# Reading a minibinder interface on mbGIPC

A histidine stands on a helix of mbGIPC, a protein from *Monosiga brevicollis*, offering a hydrogen bond right beside the greasy ring of a phenylalanine. Nearby lie a leucine-lined groove and several positively charged side chains. A 94-residue minibinder meets this site mainly with its first and fourth helices.

Target sequence: GPKGTEKTVKVIKDGPALGLTISDNGAGYAFIKKIREDSIMSRVANVAVGDHIAKINGTDLNGCRHFEVARMLKEIPIGSEFTMICVEPKKSESKV

Starting binder: MARDEGLTPEERREALEAIFELVWFEVRLQASLAGEELLLTEADVRRLFEEFLRANPGLTARAIQRRYAAFSDAFMEVVEAENQKYLAAKRRRQ

Modelled complex:
Amino acid sequence: GPKGTEKTVKVIKDGPALGLTISDNGAGYAFIKKIREDSIMSRVANVAVGDHIAKINGTDLNGCRHFEVARMLKEIPIGSEFTMICVEPKKSESKV
Amino acid sequence: MARDEGLTPEERREALEAIFELVWFEVRLQASLAGEELLLTEADVRRLFEEFLRANPGLTARAIQRRYAAFSDAFMEVVEAENQKYLAAKRRRQ
Repeated sequence: GPKGTEKTVKVIKDGPALGLTISDNGAGYAFIKKIREDSIMSRVANVAVGDHIAKINGTDLNGCRHFEVARMLKEIPIGSEFTMICVEPKKSESKV
Repeated sequence: MARDEGLTPEERREALEAIFELVWFEVRLQASLAGEELLLTEADVRRLFEEFLRANPGLTARAIQRRYAAFSDAFMEVVEAENQKYLAAKRRRQ
């Protein structure tokens, strides 16, 4: 998985939009670029801008492009709970 | 644009069209994921894409294919900025 602090994030998708913008660097894992104010994801503890999304419901996302991850998140049924493994990168290593 | 890293003009056109199809798919997905209303049409986004390529003449079809994430990150900011103008205008009419 990506290097850094692993966090288990449980989210109830109680609407059509999570409030995320995600991106990638062309390799490895996609990461959270923005979290929209007053969104489902803004109310979830222990998730933050800059976190990499390593897994969704047990599926390893290594090599998935950010738009593929976005599609996976969109396809999660409204009303269901899903789990992400997010990884907070090390603070001393700047990222673009 | 007759020469794009060994592509014929037709191959370049086809590559750019395939890239645009992915771009339009991504614009819609990212707006949906963010929970943001998308007021730009496909034609609007195509115009922005063509303008972006014109402003960045070194950004060939092959360059975009090799580094799609970097291209996408930059272009999505352009799309977001343009969509925000329409959203702001719509809010003022309420």

All structures and outcomes here come from computational prediction, with no experiment behind them. Each variant is built on, and compared with, the baseline, meaning the best design so far.

## The histidine and the flanking lysines

The first variant combines Glu26Met and Ala69Gly. Binder Glu26 hydrogen-bonds to target His66 and rests against it and Phe67, while Ala69 touches target Asp24 and Asn25. If both replacements are introduced, binding is predicted to weaken. Met26 keeps the packing without the hydrogen bond, and Gly69 only grazes the target. Either loss could be responsible.

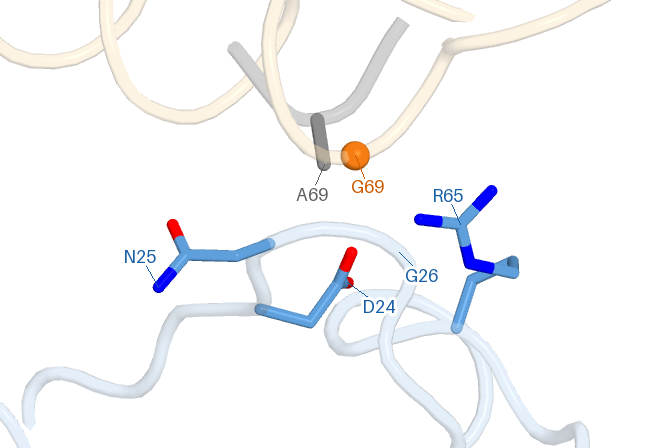
Ala69Gly near target Asp24, Asn25, Gly26 and Arg65, with the old side chain gray, the new orange and target residues blue. These views use one predicted model apiece and draw its polar contacts as dashes; only those that persist from model to model count as bonds in the text.

Next, Glu26His changes the same His66 partner, and Glu80Trp replaces a glutamate salt-bridged to target Lys34. Predicted engagement is greatly reduced. The binder cannot be placed reliably, so new contacts are unknown and neither replacement can be singled out.

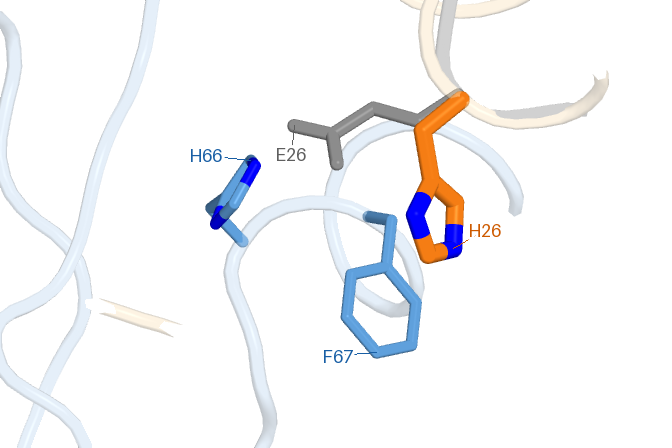
Glu26His beside target His66 and Phe67.

Ser32Leu replaces a serine that hydrogen-bonds to target Lys74. With it, the modelled complex seems more loosely bound. Leucine leans against the lysine, but that contact apparently does not repay the lost hydrogen bond.

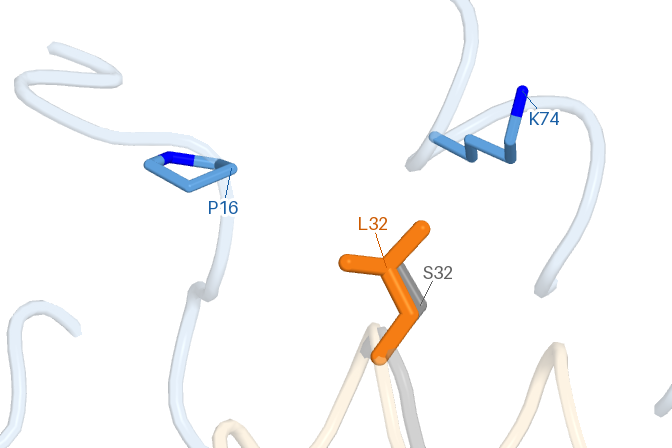
Ser32Leu with target Pro16 and Lys74.

## The groove and its neighbouring loops

Gln30Val comes with Leu33Phe. Binder Gln30 hydrogen-bonds to the backbone of target Ile22. Leu33 nestles among target Leu18, Leu20, Ile22, Ala70 and Leu73, its backbone bonding to those of Leu18, Gly19 and Leu20. Following these replacements, the target is expected to be bound far worse. No dependable arrangement emerges; the ring may crowd the groove, or the glutamine's bond may be missed.

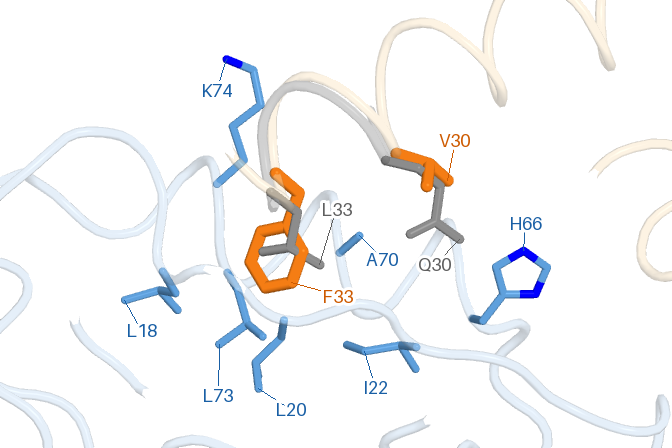
Leu33Phe and Gln30Val among target Leu18, Leu20, Ile22, Ala70 and Leu73.

Gly35His alters the loop after the binder's first helix, where the glycine backbone hydrogen-bonds to target Arg36. If histidine is introduced, predicted binding weakens sharply, and the docking becomes uncertain. Glycine allows backbone angles that other residues resist, which this turn may need.

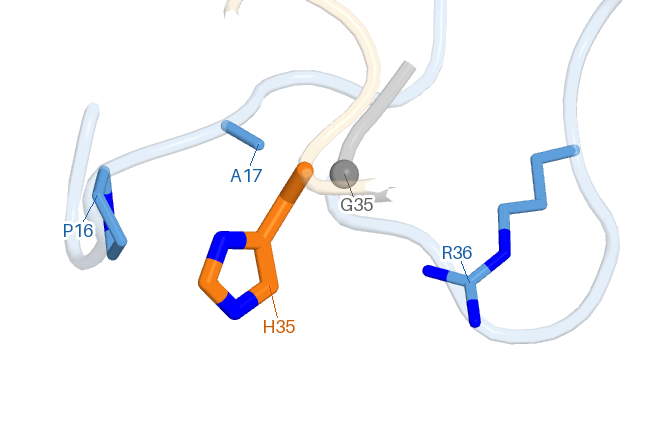
Gly35His near target Pro16, Ala17 and Arg36.

Gln30Trp and Leu33Ile revisit the bond to target Ile22 and the leucine in the groove. Computed engagement falls far below the baseline, with no trustworthy contacts to inspect. Tryptophan's bulk or isoleucine's branching near the backbone could spoil the fit.

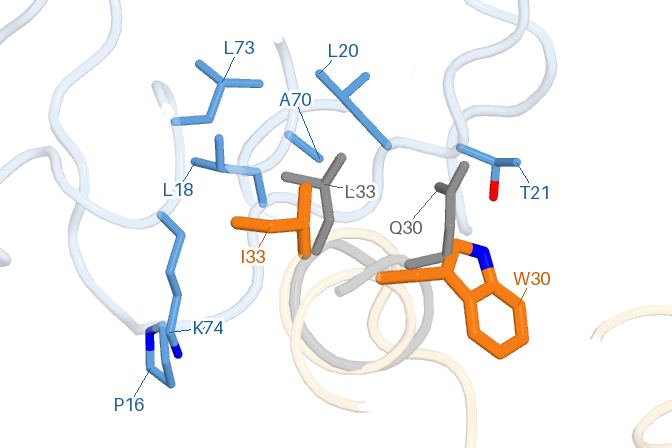
Leu33Ile and Gln30Trp with target Leu18, Leu20, Thr21 and Leu73.

## The binder's acidic contacts

Glu80Arg reverses the charge paired with target Lys34. With this replacement, the modelled complex seems much more loosely bound. Its geometry is unresolved, but repulsion from target Lys33 and Lys34 is a plausible cause.

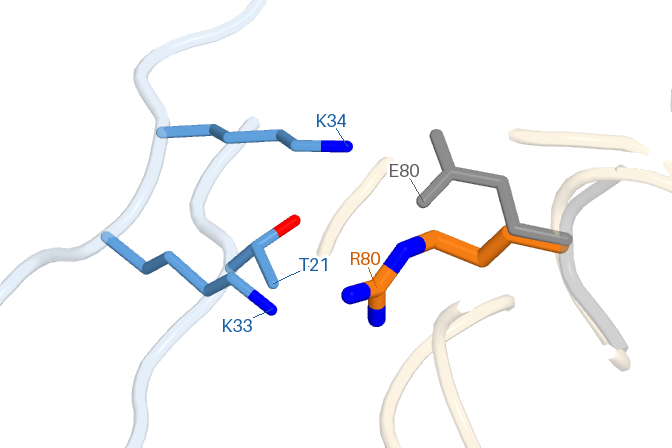
Glu80Arg laid onto the earlier design's pose, near target Thr21, Lys33 and Lys34.

Glu26Asp shortens the acid that touches target His66 and Phe67. Following it, the target is predicted to be bound better, and this variant becomes the baseline. Asp26 keeps the hydrogen bond and both packing contacts, while binder Leu29 loses touch with target Lys74. The contacts do not explain the gain, though a shorter side chain may give up less freedom on binding.

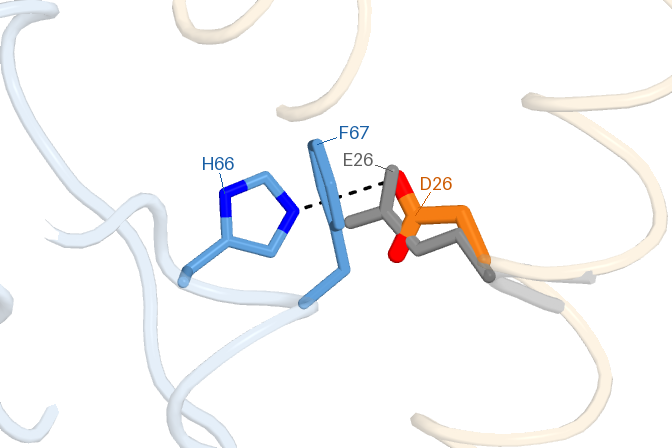
Glu26Asp beside target His66 and Phe67.

Asp26Tyr and Glu80Lys replace the acids facing target His66 and Lys34, respectively. If both are introduced, binding is expected to weaken greatly. No clear placement results. The large ring may fit poorly, and lysine may be repelled as arginine seemed to be.

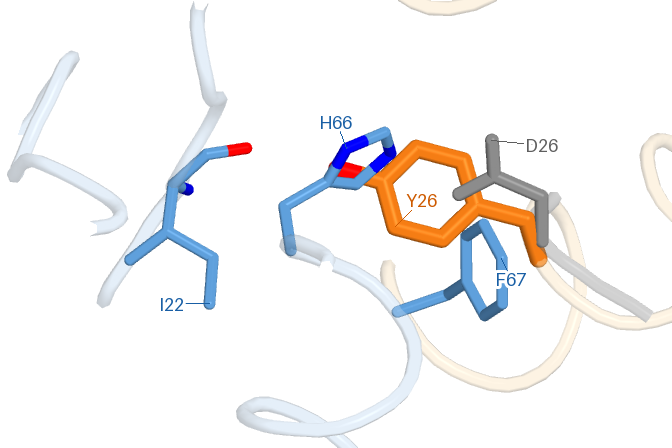
Asp26Tyr laid onto the earlier design's pose, near target Ile22, His66 and Phe67.

## Along the target helix

Leu33Asp changes the groove's leucine, while Ser72Thr changes a serine that hydrogen-bonds to target His66 in the starting design. Predicted engagement drops steeply, leaving the interface undefined. Burying a charge among leucines is probably costly, although threonine's share is unknown.

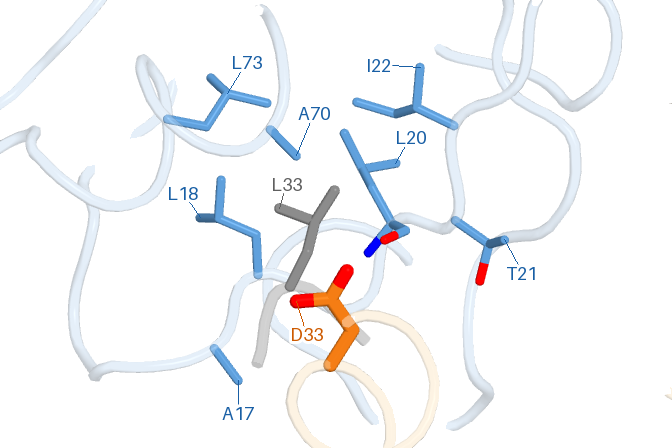
Leu33Asp among target Leu18, Leu20, Ile22, Ala70 and Leu73.

Leu29Gln replaces a leucine lying against target Phe67 and Arg71, and Leu33Val shortens the one in the groove. With both, the computed complex seems far looser and has no settled geometry. Valine may underfill the groove, or glutamine may suit the nonpolar contact poorly.

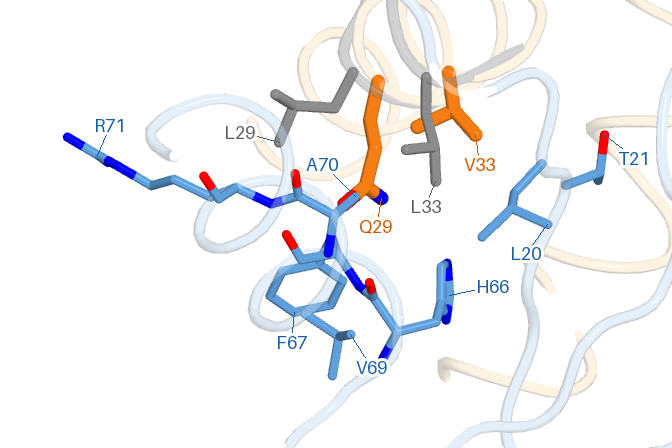
Leu33Val and Leu29Gln laid onto the earlier design's pose, near target Leu20, Phe67, Ala70 and Arg71.

Leu29Thr and Leu33Arg alter those same contacts. Following them, the target is predicted to be bound far worse. The structure is too uncertain to read, but threonine offers less nonpolar surface and arginine would bring charge into a greasy pocket.

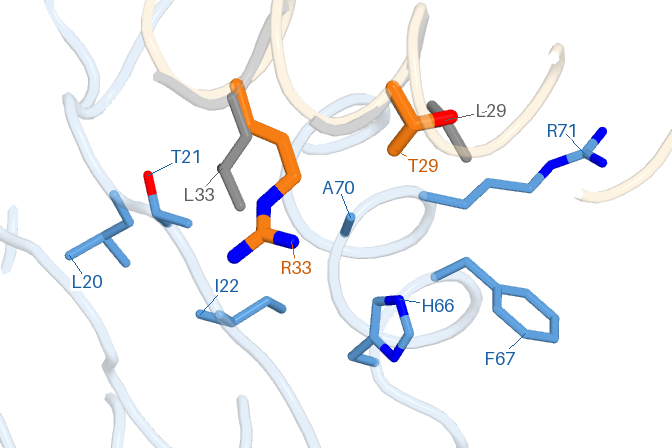
Leu33Arg and Leu29Thr laid onto the earlier design's pose, near target Leu20, Ile22, Phe67 and Arg71.

## The strand side of the site

Glu80Ala removes the acid paired with target Lys34. If it is introduced, predicted binding stays about the same, and the baseline keeps Glu80. Alanine makes no lasting contact, so the salt bridge appears dispensable. The earlier arginine result more likely reflects added positive charge or bulk.

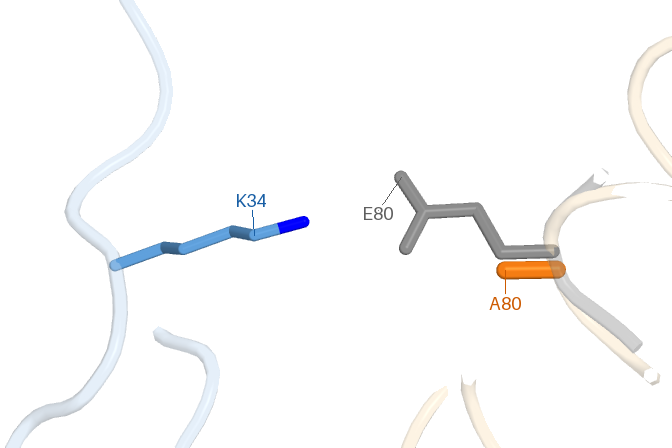
Glu80Ala opposite target Lys34.

Ser32Leu now comes with Ala34Phe. Ser32 hydrogen-bonds to target Lys74, and Ala34 shares a backbone hydrogen bond with target Leu20. Predicted engagement improves, and both replacements enter the baseline. Leu32 rests on Lys74, while Phe34 spreads across target Leu20, Thr21 and Arg36. Binder Phe25 gains contact with target Arg71, and Leu29 with Ala70 and Lys74, although Gln30 loses its bond to Ile22 and Asp26 its packing against His66. Since Ser32Leu alone was unfavorable earlier, the new ring probably drives the gain, though it is not tested alone.

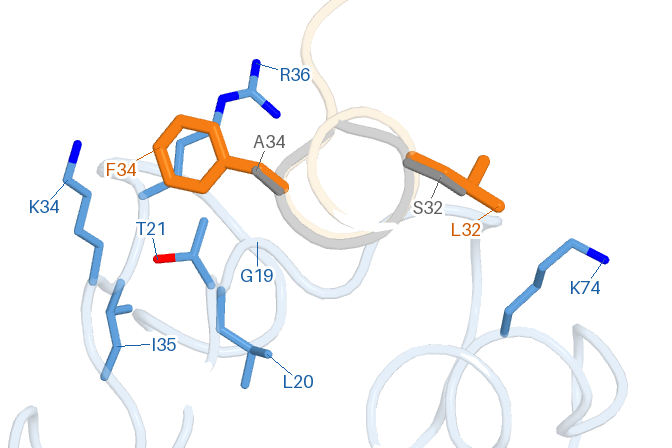
Ala34Phe and Ser32Leu with target Leu20, Thr21, Arg36 and Lys74.

Phe34Tyr adds a hydroxyl to the ring on target Leu20, Thr21 and Arg36, and Tyr68Phe removes one from the ring against target His66 and Phe67. With both, the modelled complex seems more loosely bound. Tyr34 adds contact with target Gly19 and a backbone bond to Arg36, and some contacts return elsewhere, but Phe68 loses His66. That loss, or the cost of burying Tyr34's hydroxyl, may outweigh the additions.

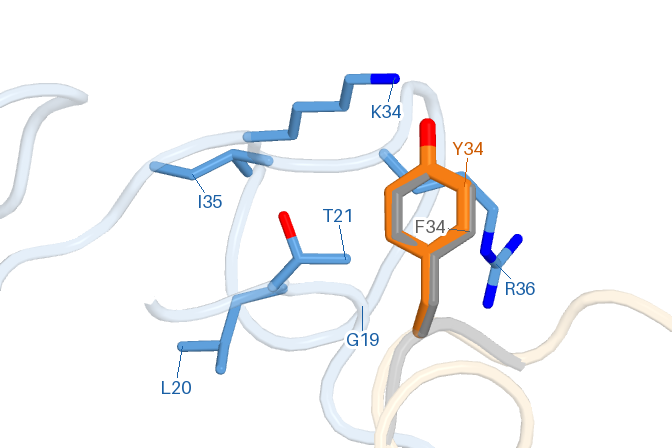
Phe34Tyr near target Gly19, Leu20, Thr21 and Arg36.

Phe34Gln exchanges the same ring for a flexible amide. Following it, the target is expected to be bound far worse. No convincing bound arrangement remains, suggesting that this baseline relies on the ring's broad packing surface.

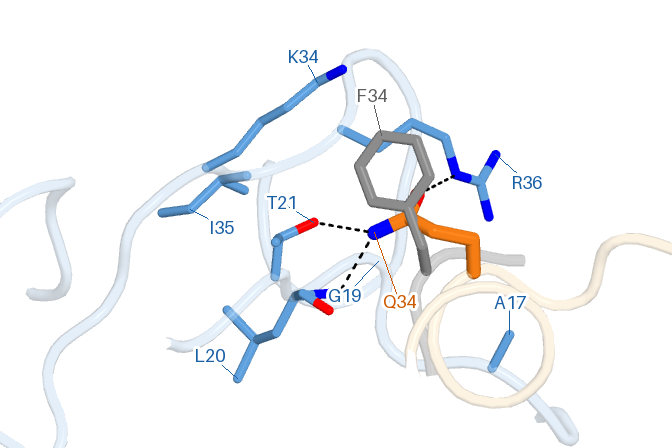
Phe34Gln near target Leu20, Thr21 and Arg36.

## The outer face of the target helix

Leu29Ile reshapes a side chain touching target Ala70, Arg71 and Lys74, while Leu32Ser replaces another resting on Lys74. If both are introduced, predicted binding stays about level, and the baseline is unchanged. Ile29 keeps the same partners, Ser32 both touches and hydrogen-bonds to Lys74, and bonds to the backbones of target Leu20 and Ile22 return. Both positions seem accommodating, although opposing effects could be cancelling.

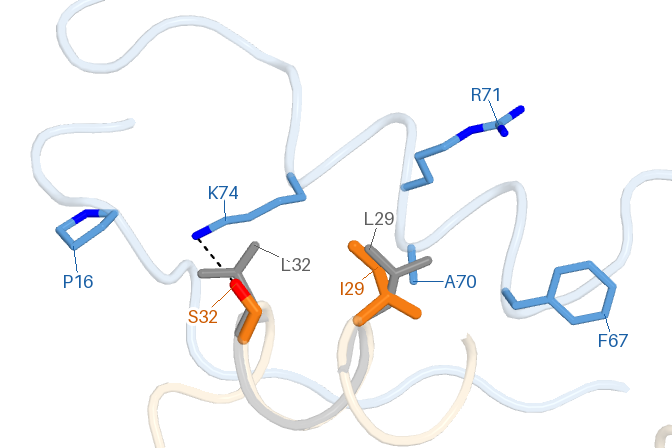
Leu29Ile and Leu32Ser with target Ala70, Arg71 and Lys74.

Tyr68Leu replaces the ring lying against target His66 and Phe67. Computed engagement is reduced relative to the baseline. Leu68 finds no consistent partner, and despite gains elsewhere, binder Phe25 and Ala69 lose target Arg71 and Asp24, respectively. Leucine probably lacks tyrosine's reach.

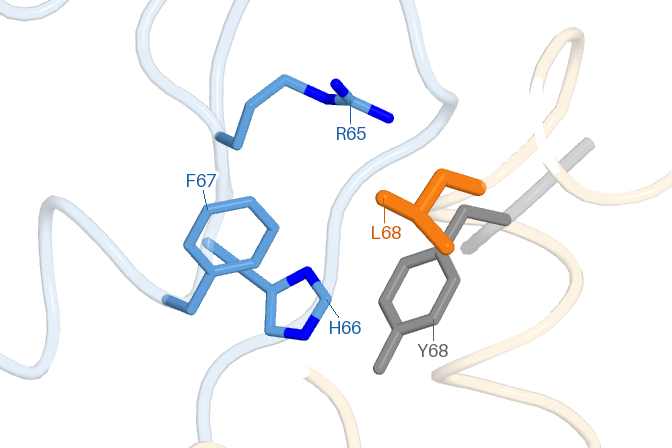
Tyr68Leu near target Arg65, His66 and Phe67.

## The whole interface

The best design carries Glu26Asp, Ser32Leu and Ala34Phe. Its interface is modelled with confidence, and it is predicted to bind far better than the start.

Final binder: MARDEGLTPEERREALEAIFELVWFDVRLQALLFGEELLLTEADVRRLFEEFLRANPGLTARAIQRRYAAFSDAFMEVVEAENQKYLAAKRRRQ

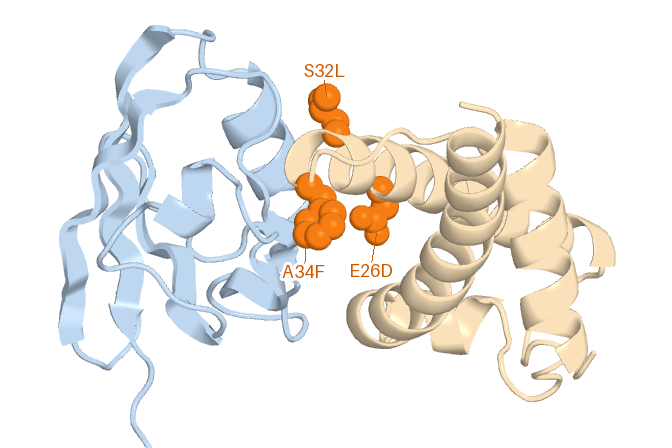
The final complex, with the target pale blue, the binder pale orange and side chains that differ from the start as orange spheres.

On the binder's first helix, the predictions favor Leu33 in the groove, Phe34 across target Leu20, Thr21 and Arg36, and a short acid, Asp26, at target His66. Nonpolar side chains at binder positions 22, 25 and 29 cover the target helix, and position 32 appears to accept leucine or serine alongside Phe34. On the fourth helix, they favor Tyr68 against target His66 and Phe67. Binder Asp73 bonds to target Ser23 and Lys33, but is never varied.

The predictions argue against histidine in place of Gly35, glutamine at 34, and positive charge at 80, where glutamate or alanine serves. They also counsel keeping Leu33: every variant that replaces it fares far worse, although each carries a second replacement.